# A nanobody against nicotinamidase, edit by edit

The starting design is a nanobody whose three binding loops, CDR1 to CDR3, rest against several loops and a helix of a Microbacteriaceae nicotinamidase. Every structure and effect described here comes from a computer model's assessment of the interface, with nothing measured.

Target sequence: MAKALLVIDVQVDFCEGGVLACAGGAITAKRITEHLESNKGAYDYVIASRDWHKANNENGGHFAAKDESPDFKTSWPEHCVEDELGSQYHANLDTSLIDIHIKKGQGANGYSIFEGIDDAGTSFPDLVNDLQITQVDVVGIATDYCVLASSMDAKKFGLAVRVITGLTAGVSQDSTENAIDDMVDRGIEVNPVYEAN

Starting design: DVQLVESGGGLVQAGGSLGLSCAASGTTSDIFVMGWYRQAPGKQREMVATSGGFFGPYYADSAKGRFTISRDNAKNTVYLQMNSLKPEDTAVYYCNYLRPLRFGDFVDYWGQGTQVTVSS

Folding the sequences together gives this model.
């Protein structure tokens, strides 16, 4: 019976100055670091995900085709390309506090940490089972996309899920409010601040 | 409801400049994506430029280096500055607001369009 913190996609391209920047991305990265520093021992595992897309590839339709414009519904400009600056963790996130790193979106269209793999090639669902994780707190970027998708998948997988929205950043107010409503409707606990269980 | 009010279209000589603006009302101050599209007679509507609140801008290849999209988020207004205009830029220009909905759905709001005519 283990508890994990899922730190979703706190990457340069999703923070201020990045290709798909979210307002408050950089301060969210800092607050996540502060959360981990102030709450040592709260989690058995700290697991971080990153988008890790292929260059010059549609990534299953996630990137707009070369001769097409992104529609910002299902297709996006190139971002979080493997081994480039935009795919790195934001500098405000202290990566020494992270136990396990998950990469996702390698030539594929997807948003959820459940589609990702660790460096050994172990899928995230297999890691959850192997580590006996039953509870997760979910933080990171973006509230309305990758945090939403990862939280929905975690709930569907049978985990107790809490999203700490004060440790998330969203793309827009309307989509963030919609995402929070969607999560609540699916039985996900959503709190603006961390509360020790 | 969301309303988009466009202005700034008109007739201009090739090589000239024109500025378009579009004000959105009936929405929050933190808009997801706004942009400019255009449609020439007998052609499909195409993206010219788009911008998110904190990311972008993105331009069609035909617009790069000549057009500049900008936003005033406090006024929910998007602008398109068009320089070095060519006759092939002649089209009806539409403002677009892409609004996300629940459960991953979207709705597009469109202005009524403003005619831009570039004479040779």
């Amino acid at each position: 019976m283990a508890k994990a913190l899922l730190v979703i996609d706190v990457q340069v391209d999703f923070c201020e100055g990045g290709v798909l920047a979210c307002a408050g991305g950089a301060i969210t990265a800092k607050r996540i670091t502060e959360h981990l520093e102030s709450n040592k021992g709260a989690y058995d595992y700290v697991i971080a995900s990153r988008d890790w897309h292929k260059a010059n590839n549609e990534n299953g339709g996630h990137f707009a085709a070369k001769d097409e414009s992104p529609d910002f519904k299902t297709s996006w400009p190139e971002h979080c390309v493997e081994d480039e600056l935009g795919s790195q963790y934001h500098a405000n996130l202290d990566t020494s506090l992270i136990d396990i790193h998950i990469k996702k979106g390698q030539g594929a269209n997807g948003y959820s940490i459940f589609e990702g793999i660790d460096d050994a090639g172990t899928s995230f669902p297999d890691l959850v089972n192997d580590l006996q994780i039953t509870q997760v707190d979910v933080v990171g970027i973006a509230t309305d996309y990758c945090v939403l998708a990862s939280s929905m998948d975690a709930k569907k997988f049978g985990l107790a899920v809490r999203v700490i929205t004060g440790l998330t950043a969203g793309v827009s107010q309307d989509s963030t409010e919609n995402a929070i409503d969607d999560m609540v409707d699916r039985g996900i606990e959503v709190n603006p601040v961390y509360e020790a269980n | 409801d969301v309303q988009l009010v466009e202005s700034g279209g008109g007739l201009v000589q090739a090589g000239g400049s024109l500025g378009l603006s579009c004000a959105a009302s009936g929405t929050t101050s933190d808009i997801f994506v706004m942009g400019w599209y255009r449609q020439a007679p007998g052609k499909q509507r195409e993206m010219v430029a788009t911008s998110g609140g904190f990311f972008g801008p993105y331009y069609a290849d035909s617009a790069k280096g000549r057009f500049t999209i900008s936003r005033d988020n406090a006024k929910n207004t998007v602008y398109l500055q068009m320089n070095s205009l060519k006759p092939e830029d002649t089209a009806v220009y539409y403002c677009n607001y892409l609004r996300p909905l629940r459960f991953g759905d979207f709705v597009d709001y469109w202005g009524q369009g403003t005619q831009v005519t570039v004479s040779s």

Numbering runs sequentially along each chain, without an antibody scheme. The binder's V33, F55, Y58 and L98 gather around target F72, while its L98, F106 and D108 meet target K73. Binder F54 lies against target A21 and A23, and CDR1 reaches the target's V171 to D174 stretch. CDR3 follows an acidic helix, where binder R102 pairs with target D182 and D185.

Each round edits the current lead, meaning the best binder so far.

## The target's alanines and acidic helix

Round 1 tries F55Q and R102N. F55 rests on target L20 and F72, and R102 forms salt bridges with target D182 and D185. Would these edits likely compromise the binder's hold?

Result: Yes, the predicted hold is far weaker, and the starting design remains the lead. The model finds no reliable placement for the variant. Losing either hydrophobic contact or charge pairing could be responsible.

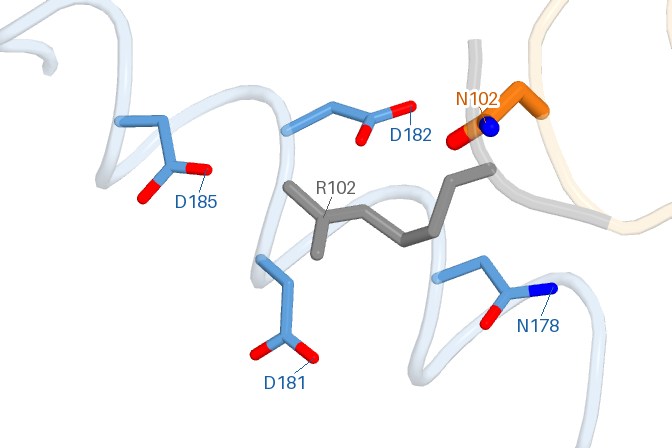
R102N overlaid on the lead's pose, with the old side chain gray, the new one orange, and target N178, D182 and D185 blue. Dashes in these pictures mark polar contacts in a single prediction; only those that persist from model to model count as bonds in the text.

Round 2 pairs F54P with F106E. F54 touches target A21 and A23, while F106 lies against target K73. Does the pair reduce binding?

Result: Yes, predicted binding falls sharply, leaving the pose uncertain. Proline may distort CDR2, and glutamate, despite its complementary charge, may be a poor substitute for a ring against lysine.

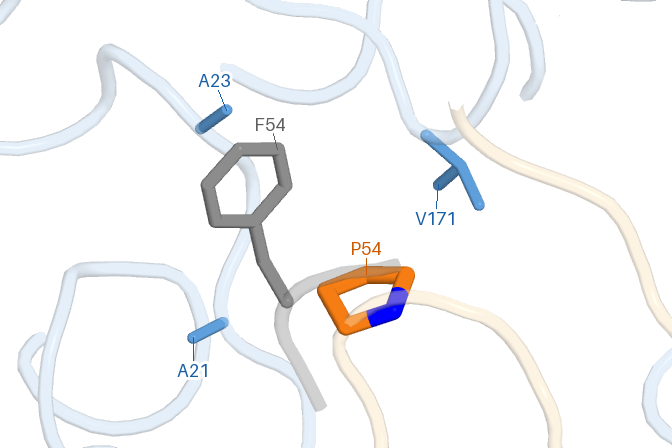
F54P with target A21, A23 and V171.

Round 3 makes F32N and F54Y. F32 contacts target V171 and S172, and F54 sits on the target's alanines. Do these edits bring stronger binding than the current lead's?

Result: No, computed binding is about equal, so the lead stays. N32 hydrogen-bonds to target D174 and Y54 keeps target A23, but binder T28 and D30 lose their hydrogen bonds. The gains and losses may cancel.

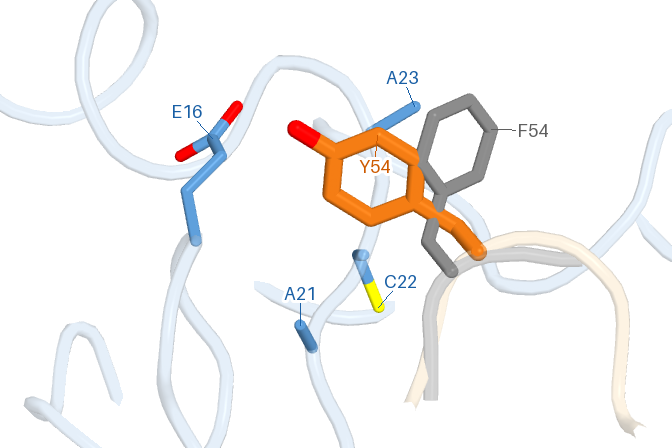
F54Y with target E16, A21 and A23.

Round 4 combines T28I, F32H and P100L. T28 hydrogen-bonds to target D174, F32 meets target V171 and S172, and P100 touches target S175 and N178. Is the hold likely to suffer?

Result: Yes, it is expected to weaken. Isoleucine lacks threonine's hydrogen-bonding hydroxyl, but without a trustworthy pose the cause stays open.

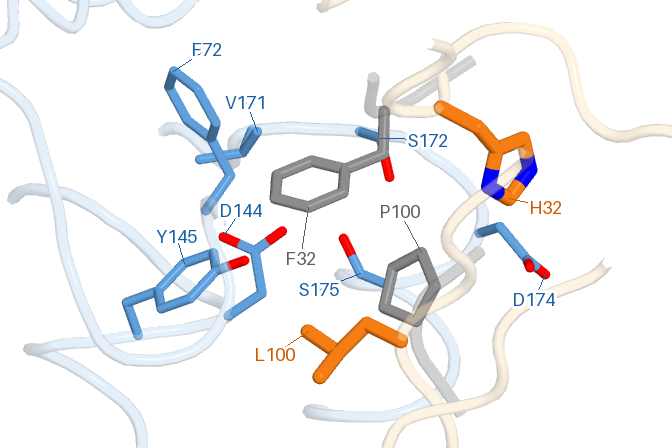
F32H and P100L with target Y145, V171, S172 and S175.

## Around target F72 and K73

Round 5 tries F106Y and D108T. F106 leans on target K73, and D108 forms a salt bridge with that lysine. Do the edits reduce binding?

Result: Yes, modelled binding drops. Y106 keeps its contact and adds a hydrogen bond to target Y145, but T108 only grazes the lysine, and binder D30 sits near the like-charged target D174. The electrostatic costs probably outweigh the new bond.

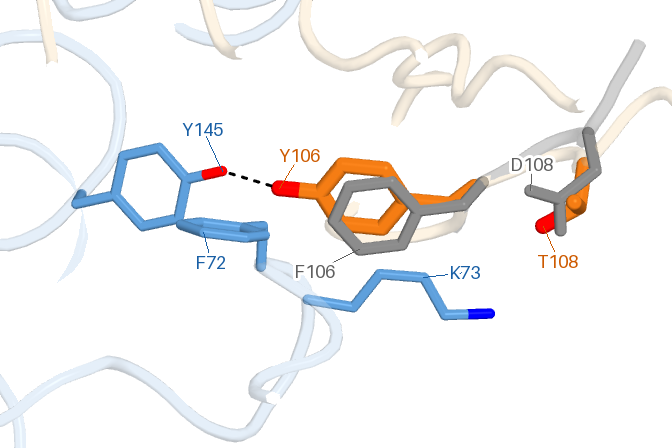
F106Y and D108T with target F72, K73 and Y145.

Round 6 makes L98E and F106W. Both original residues contact target K73, and L98 also touches target F72. Does stronger binding follow?

Result: No, predicted binding is much weaker, with no dependable pose. Burying a charge beside a phenyl ring may be costly, or tryptophan may crowd the site.

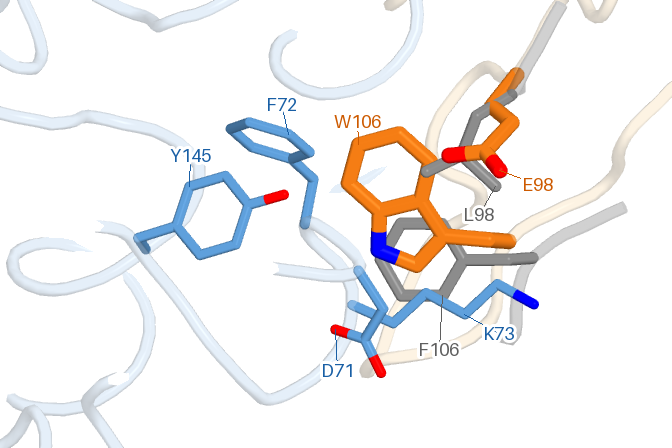
L98E and F106W overlaid on the lead's pose, with target F72, K73 and Y145.

Round 7 brings F55M, L101I and F103R. F55 covers target L20 and F72, L101 brushes target N178, and F103 meets target D182 and R186. Would this likely loosen the hold?

Result: Unlikely; the predicted hold is about the same, and the lead is unchanged. M55 adds target V19, I101's backbone bonds to target N178, and R103 moves to target Y111 and Y145. Losses elsewhere, including binder Y58's contact with target F72, may offset these gains.

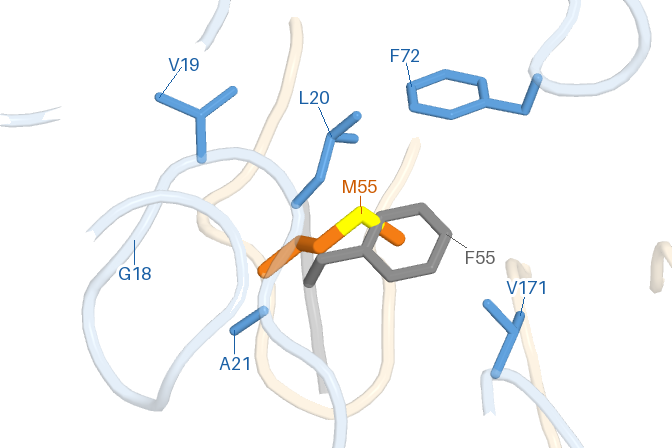
F55M with target V19, L20 and F72.

## CDR3 and its partners across the interface

Round 8 tries Y58F, L98E and R102L. Y58 and L98 flank target F72, and R102 pairs with the helix's aspartates. Do these edits reduce binding?

Result: Yes, by a wide margin in the prediction, and no clear pose emerges. L98E again accompanies a large loss, though removing the arginine's charge could matter as much.

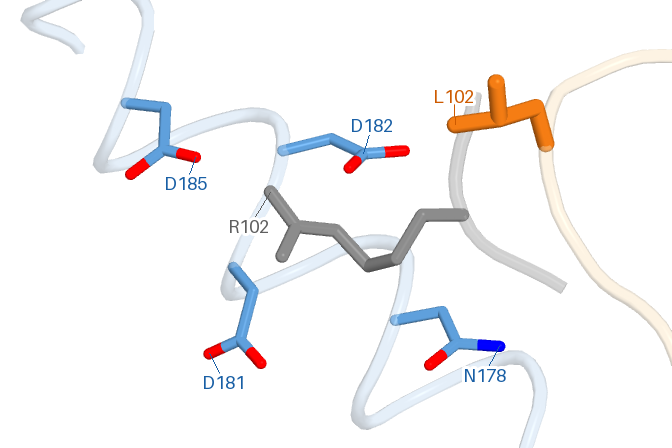
R102L overlaid on the lead's pose, with target D181, D182 and D185.

Round 9 combines Y58M, R102Y and F103L. Y58 touches target F72 and P77, while R102 and F103 both contact target D182. Does this variant bind more strongly than the lead?

Result: No, computed binding weakens greatly, and the contacts cannot be read reliably. One plausible cost is that tyrosine cannot replace arginine's salt bridges.

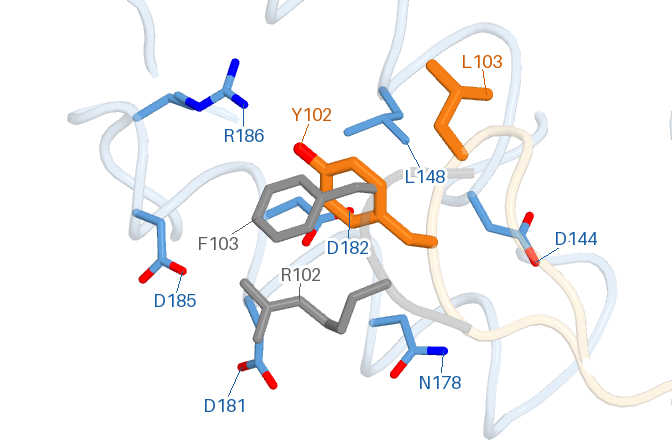
R102Y and F103L overlaid on the lead's pose, with target D182, D185 and R186.

Round 10 makes F55Y, R102I and F103L. F55 sits on target L20 and F72, and the other two line the acidic helix. Would the hold likely be compromised?

Result: Yes, severely, according to the model, which cannot settle on a placement. Every variant lacking R102 has fared badly, suggesting that its charge matters, although each carries other edits too.

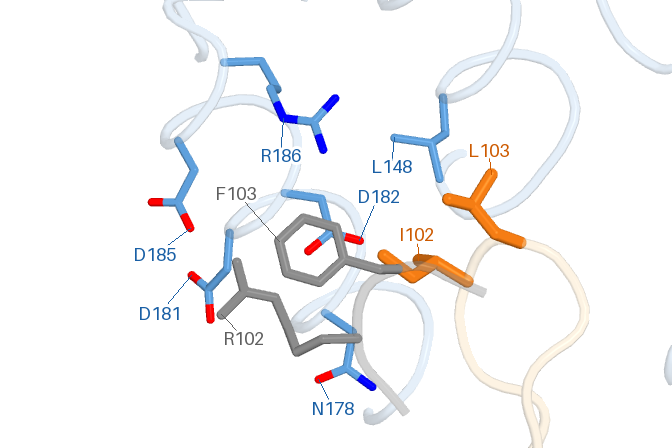
R102I and F103L overlaid on the lead's pose, with target N178, D182 and R186.

Round 11 tries F54R, L98M and D108A. F54 meets target A21 and A23, L98 spans target F72 and K73, and D108 pairs with that lysine. Is binding reduced?

Result: Yes, predicted binding drops steeply, and the pose is unresolved. Alanine cannot make the salt bridge, and arginine may suit the small nonpolar patch poorly.

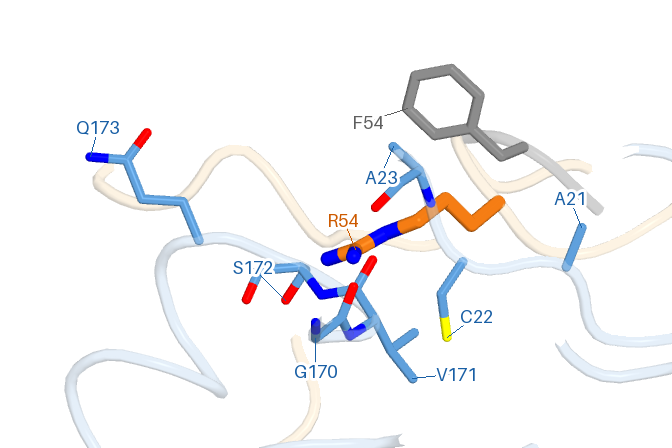
F54R overlaid on the lead's pose, with target A21, A23 and V171.

Round 12 brings F32T, Y58M and F103D. The three rings touch target V171 and S172, F72 and P77, and D182 and R186, respectively. Does replacing them strengthen binding?

Result: No, expected binding is far weaker, with no convincing pose. The variant gives up much aromatic surface, and an aspartate may be repelled by the acidic helix.

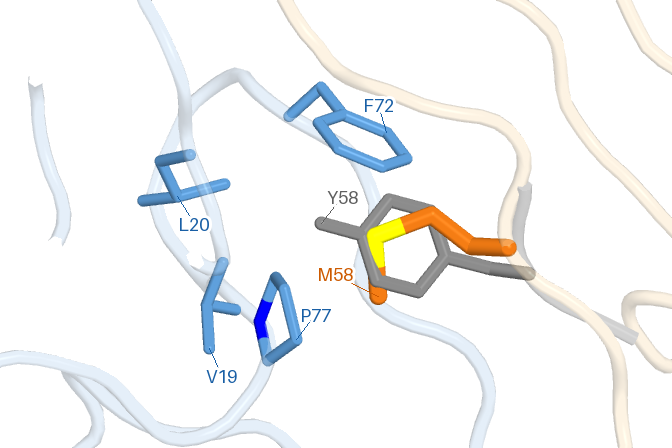
Y58M with target L20, F72 and P77.

## Where CDR1 and CDR2 meet the target's loops

Round 13 pairs V33L with F55M. Both original residues touch target F72, and F55 also meets target L20. Would the pair likely compromise the hold?

Result: Unlikely; the hold is predicted to tighten, and this variant becomes the current lead. Both positions keep their partners, binder M47 reaches target F72, and binder F54 gains a backbone hydrogen bond with target A21. The longer leucine and flexible methionine may fit this hydrophobic patch better, though neither is tested alone.

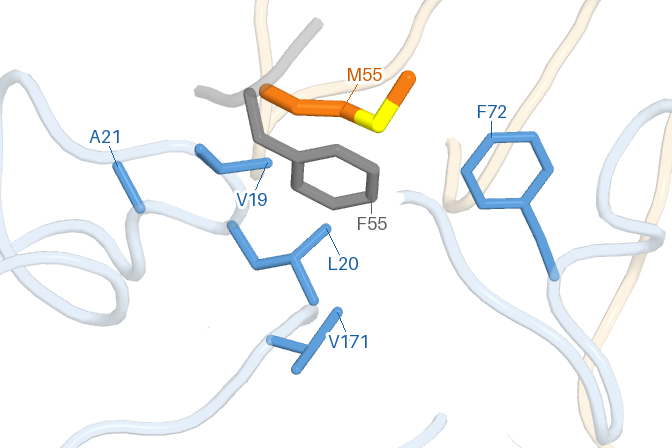
F55M with target L20, A21 and F72.

Round 14 adds F32Y, G56K and F103M. In the current lead, F32 touches target Y145, V171 and S172, G56 has no lasting contact, and F103 meets target D182 and R186. Do these edits reduce binding?

Result: No, predicted binding increases, and all three carry forward into a new lead. Y32 hydrogen-bonds to the backbone of target F72, K56 makes a backbone-to-backbone bond with target G18, and M103 settles against target Y111 and Y145. Binder F54 trades contacts, losing its bond to target A21. The new hydrogen bonds may explain the gain, but nothing here shows a role for the lysine's charge.

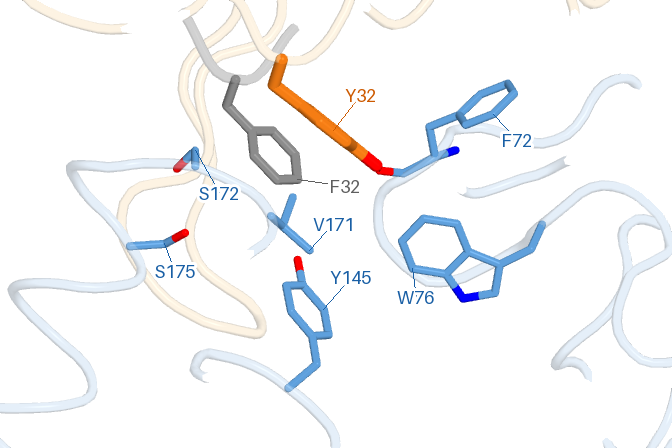
F32Y with target F72, Y145 and V171.

## The start of the helix and the neighboring loops

Round 15 tries G53I and P100L. G53 has no consistent partner, and P100 now rests on target S172. Does the pair bind more strongly than the current lead?

Result: No, modelled binding roughly matches, so neither edit is kept. I53 only skims target A21. L100 touches target Y145, V171 and S175 and bonds through its backbone to target S172. The contacts do not explain why this extra packing brings no gain.

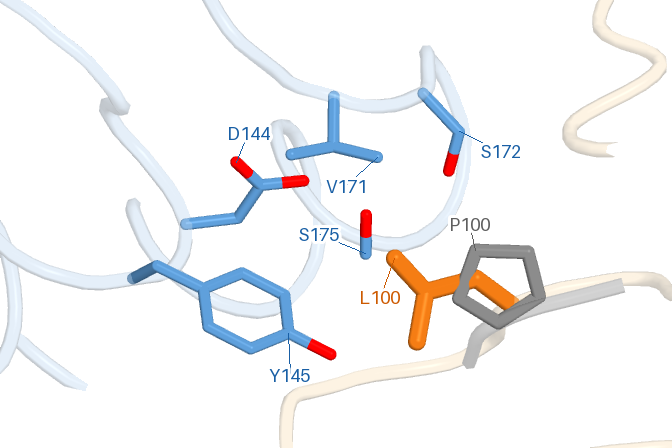
P100L with target Y145, V171, S172 and S175.

Round 16 makes I31G and L101I. I31 has no stable target contact, and L101's backbone hydrogen-bonds to target N178. Is the hold likely to slip?

Result: Unlikely; the computed hold changes little, and the lead stays. G31 is similarly unengaged, and I101 keeps the bond. Neither side chain appears to contribute much to the interface.

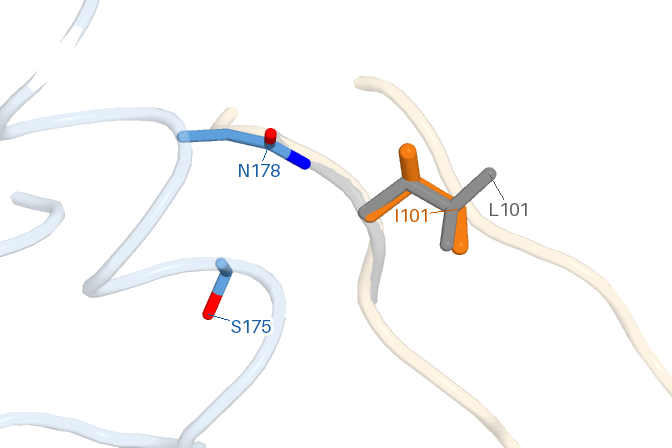
L101I with target S175 and N178.

Round 17 combines G53I, P100L and L101I. G53 lacks a regular partner, P100 touches target S172, and L101 bonds to target N178. Does the combination reduce binding?

Result: No, predicted binding holds about level, and the lead is retained. L100 again spreads across target Y145, V171 and S175, while I101 preserves the backbone bond. These edits seem tolerated without adding anything together.

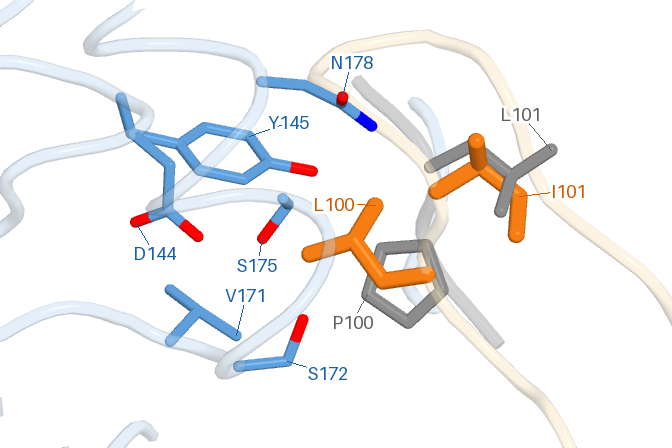
P100L and L101I with target Y145, V171 and N178.

Round 18 tries L33V, F54Y and L98Y. L33 and L98 touch target F72, with L98 also on target K73. F54 meets target E16 and A23 and shares a backbone bond with target G17. Does stronger binding result?

Result: No, predicted binding is far weaker, and the placement becomes unreliable. F54Y was tolerated in round 3, in a different setting, so suspicion falls more on shortening L33 or putting a bulky tyrosine at position 98.

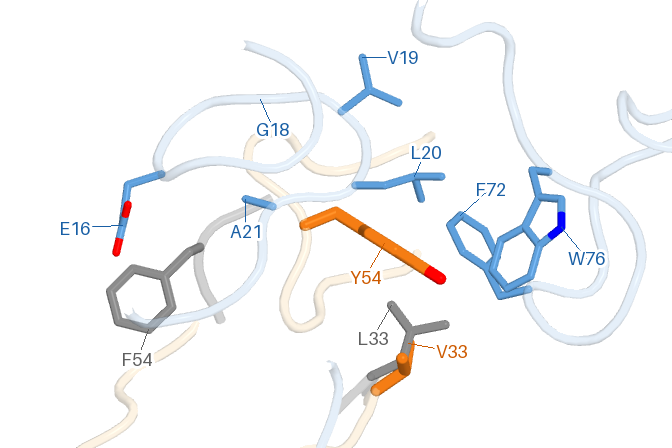
F54Y and L33V overlaid on the lead's pose, with target E16, L20 and F72.

## What this target wants from a binder

The best design is the round 14 lead, carrying F32Y, V33L, F55M, G56K and F103M. Its predicted binding is far better than the starting design's, and its interface is modelled with moderate confidence.

Final design: DVQLVESGGGLVQAGGSLGLSCAASGTTSDIYLMGWYRQAPGKQREMVATSGGFMKPYYADSAKGRFTISRDNAKNTVYLQMNSLKPEDTAVYYCNYLRPLRMGDFVDYWGQGTQVTVSS

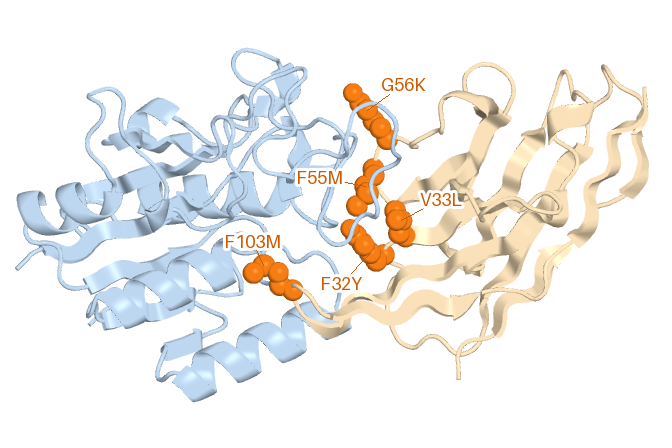
The final complex, with the target pale blue, the binder pale orange and side chains that differ from the start as orange spheres.

The predictions favor a hydrophobic cradle for target F72, built from binder L33, Y58 and L98, with Y32 offering a hydrogen bond to its backbone. Along the target's E16 to A23 loop, they favor an aromatic ring at binder position 54, a flexible nonpolar side chain at 55, and backbone hydrogen bonds from 54 and 56.

They also favor matched charges: binder R102 with target D182, binder R99 with target D174, and binder D108 with target K73, which the binder's F106 also rests against. Binder position 103 can reach target Y111 and Y145 with a long side chain such as methionine, while positions 31, 53, 100 and 101 appear to allow some variation in the final lead.

Because the edits always come in groups, advice on any single position is an inference. With that limit, the predictions argue against removing the charge of R102 or D108, replacing L98 or F106, swapping Y58 for methionine, or putting proline or arginine at position 54.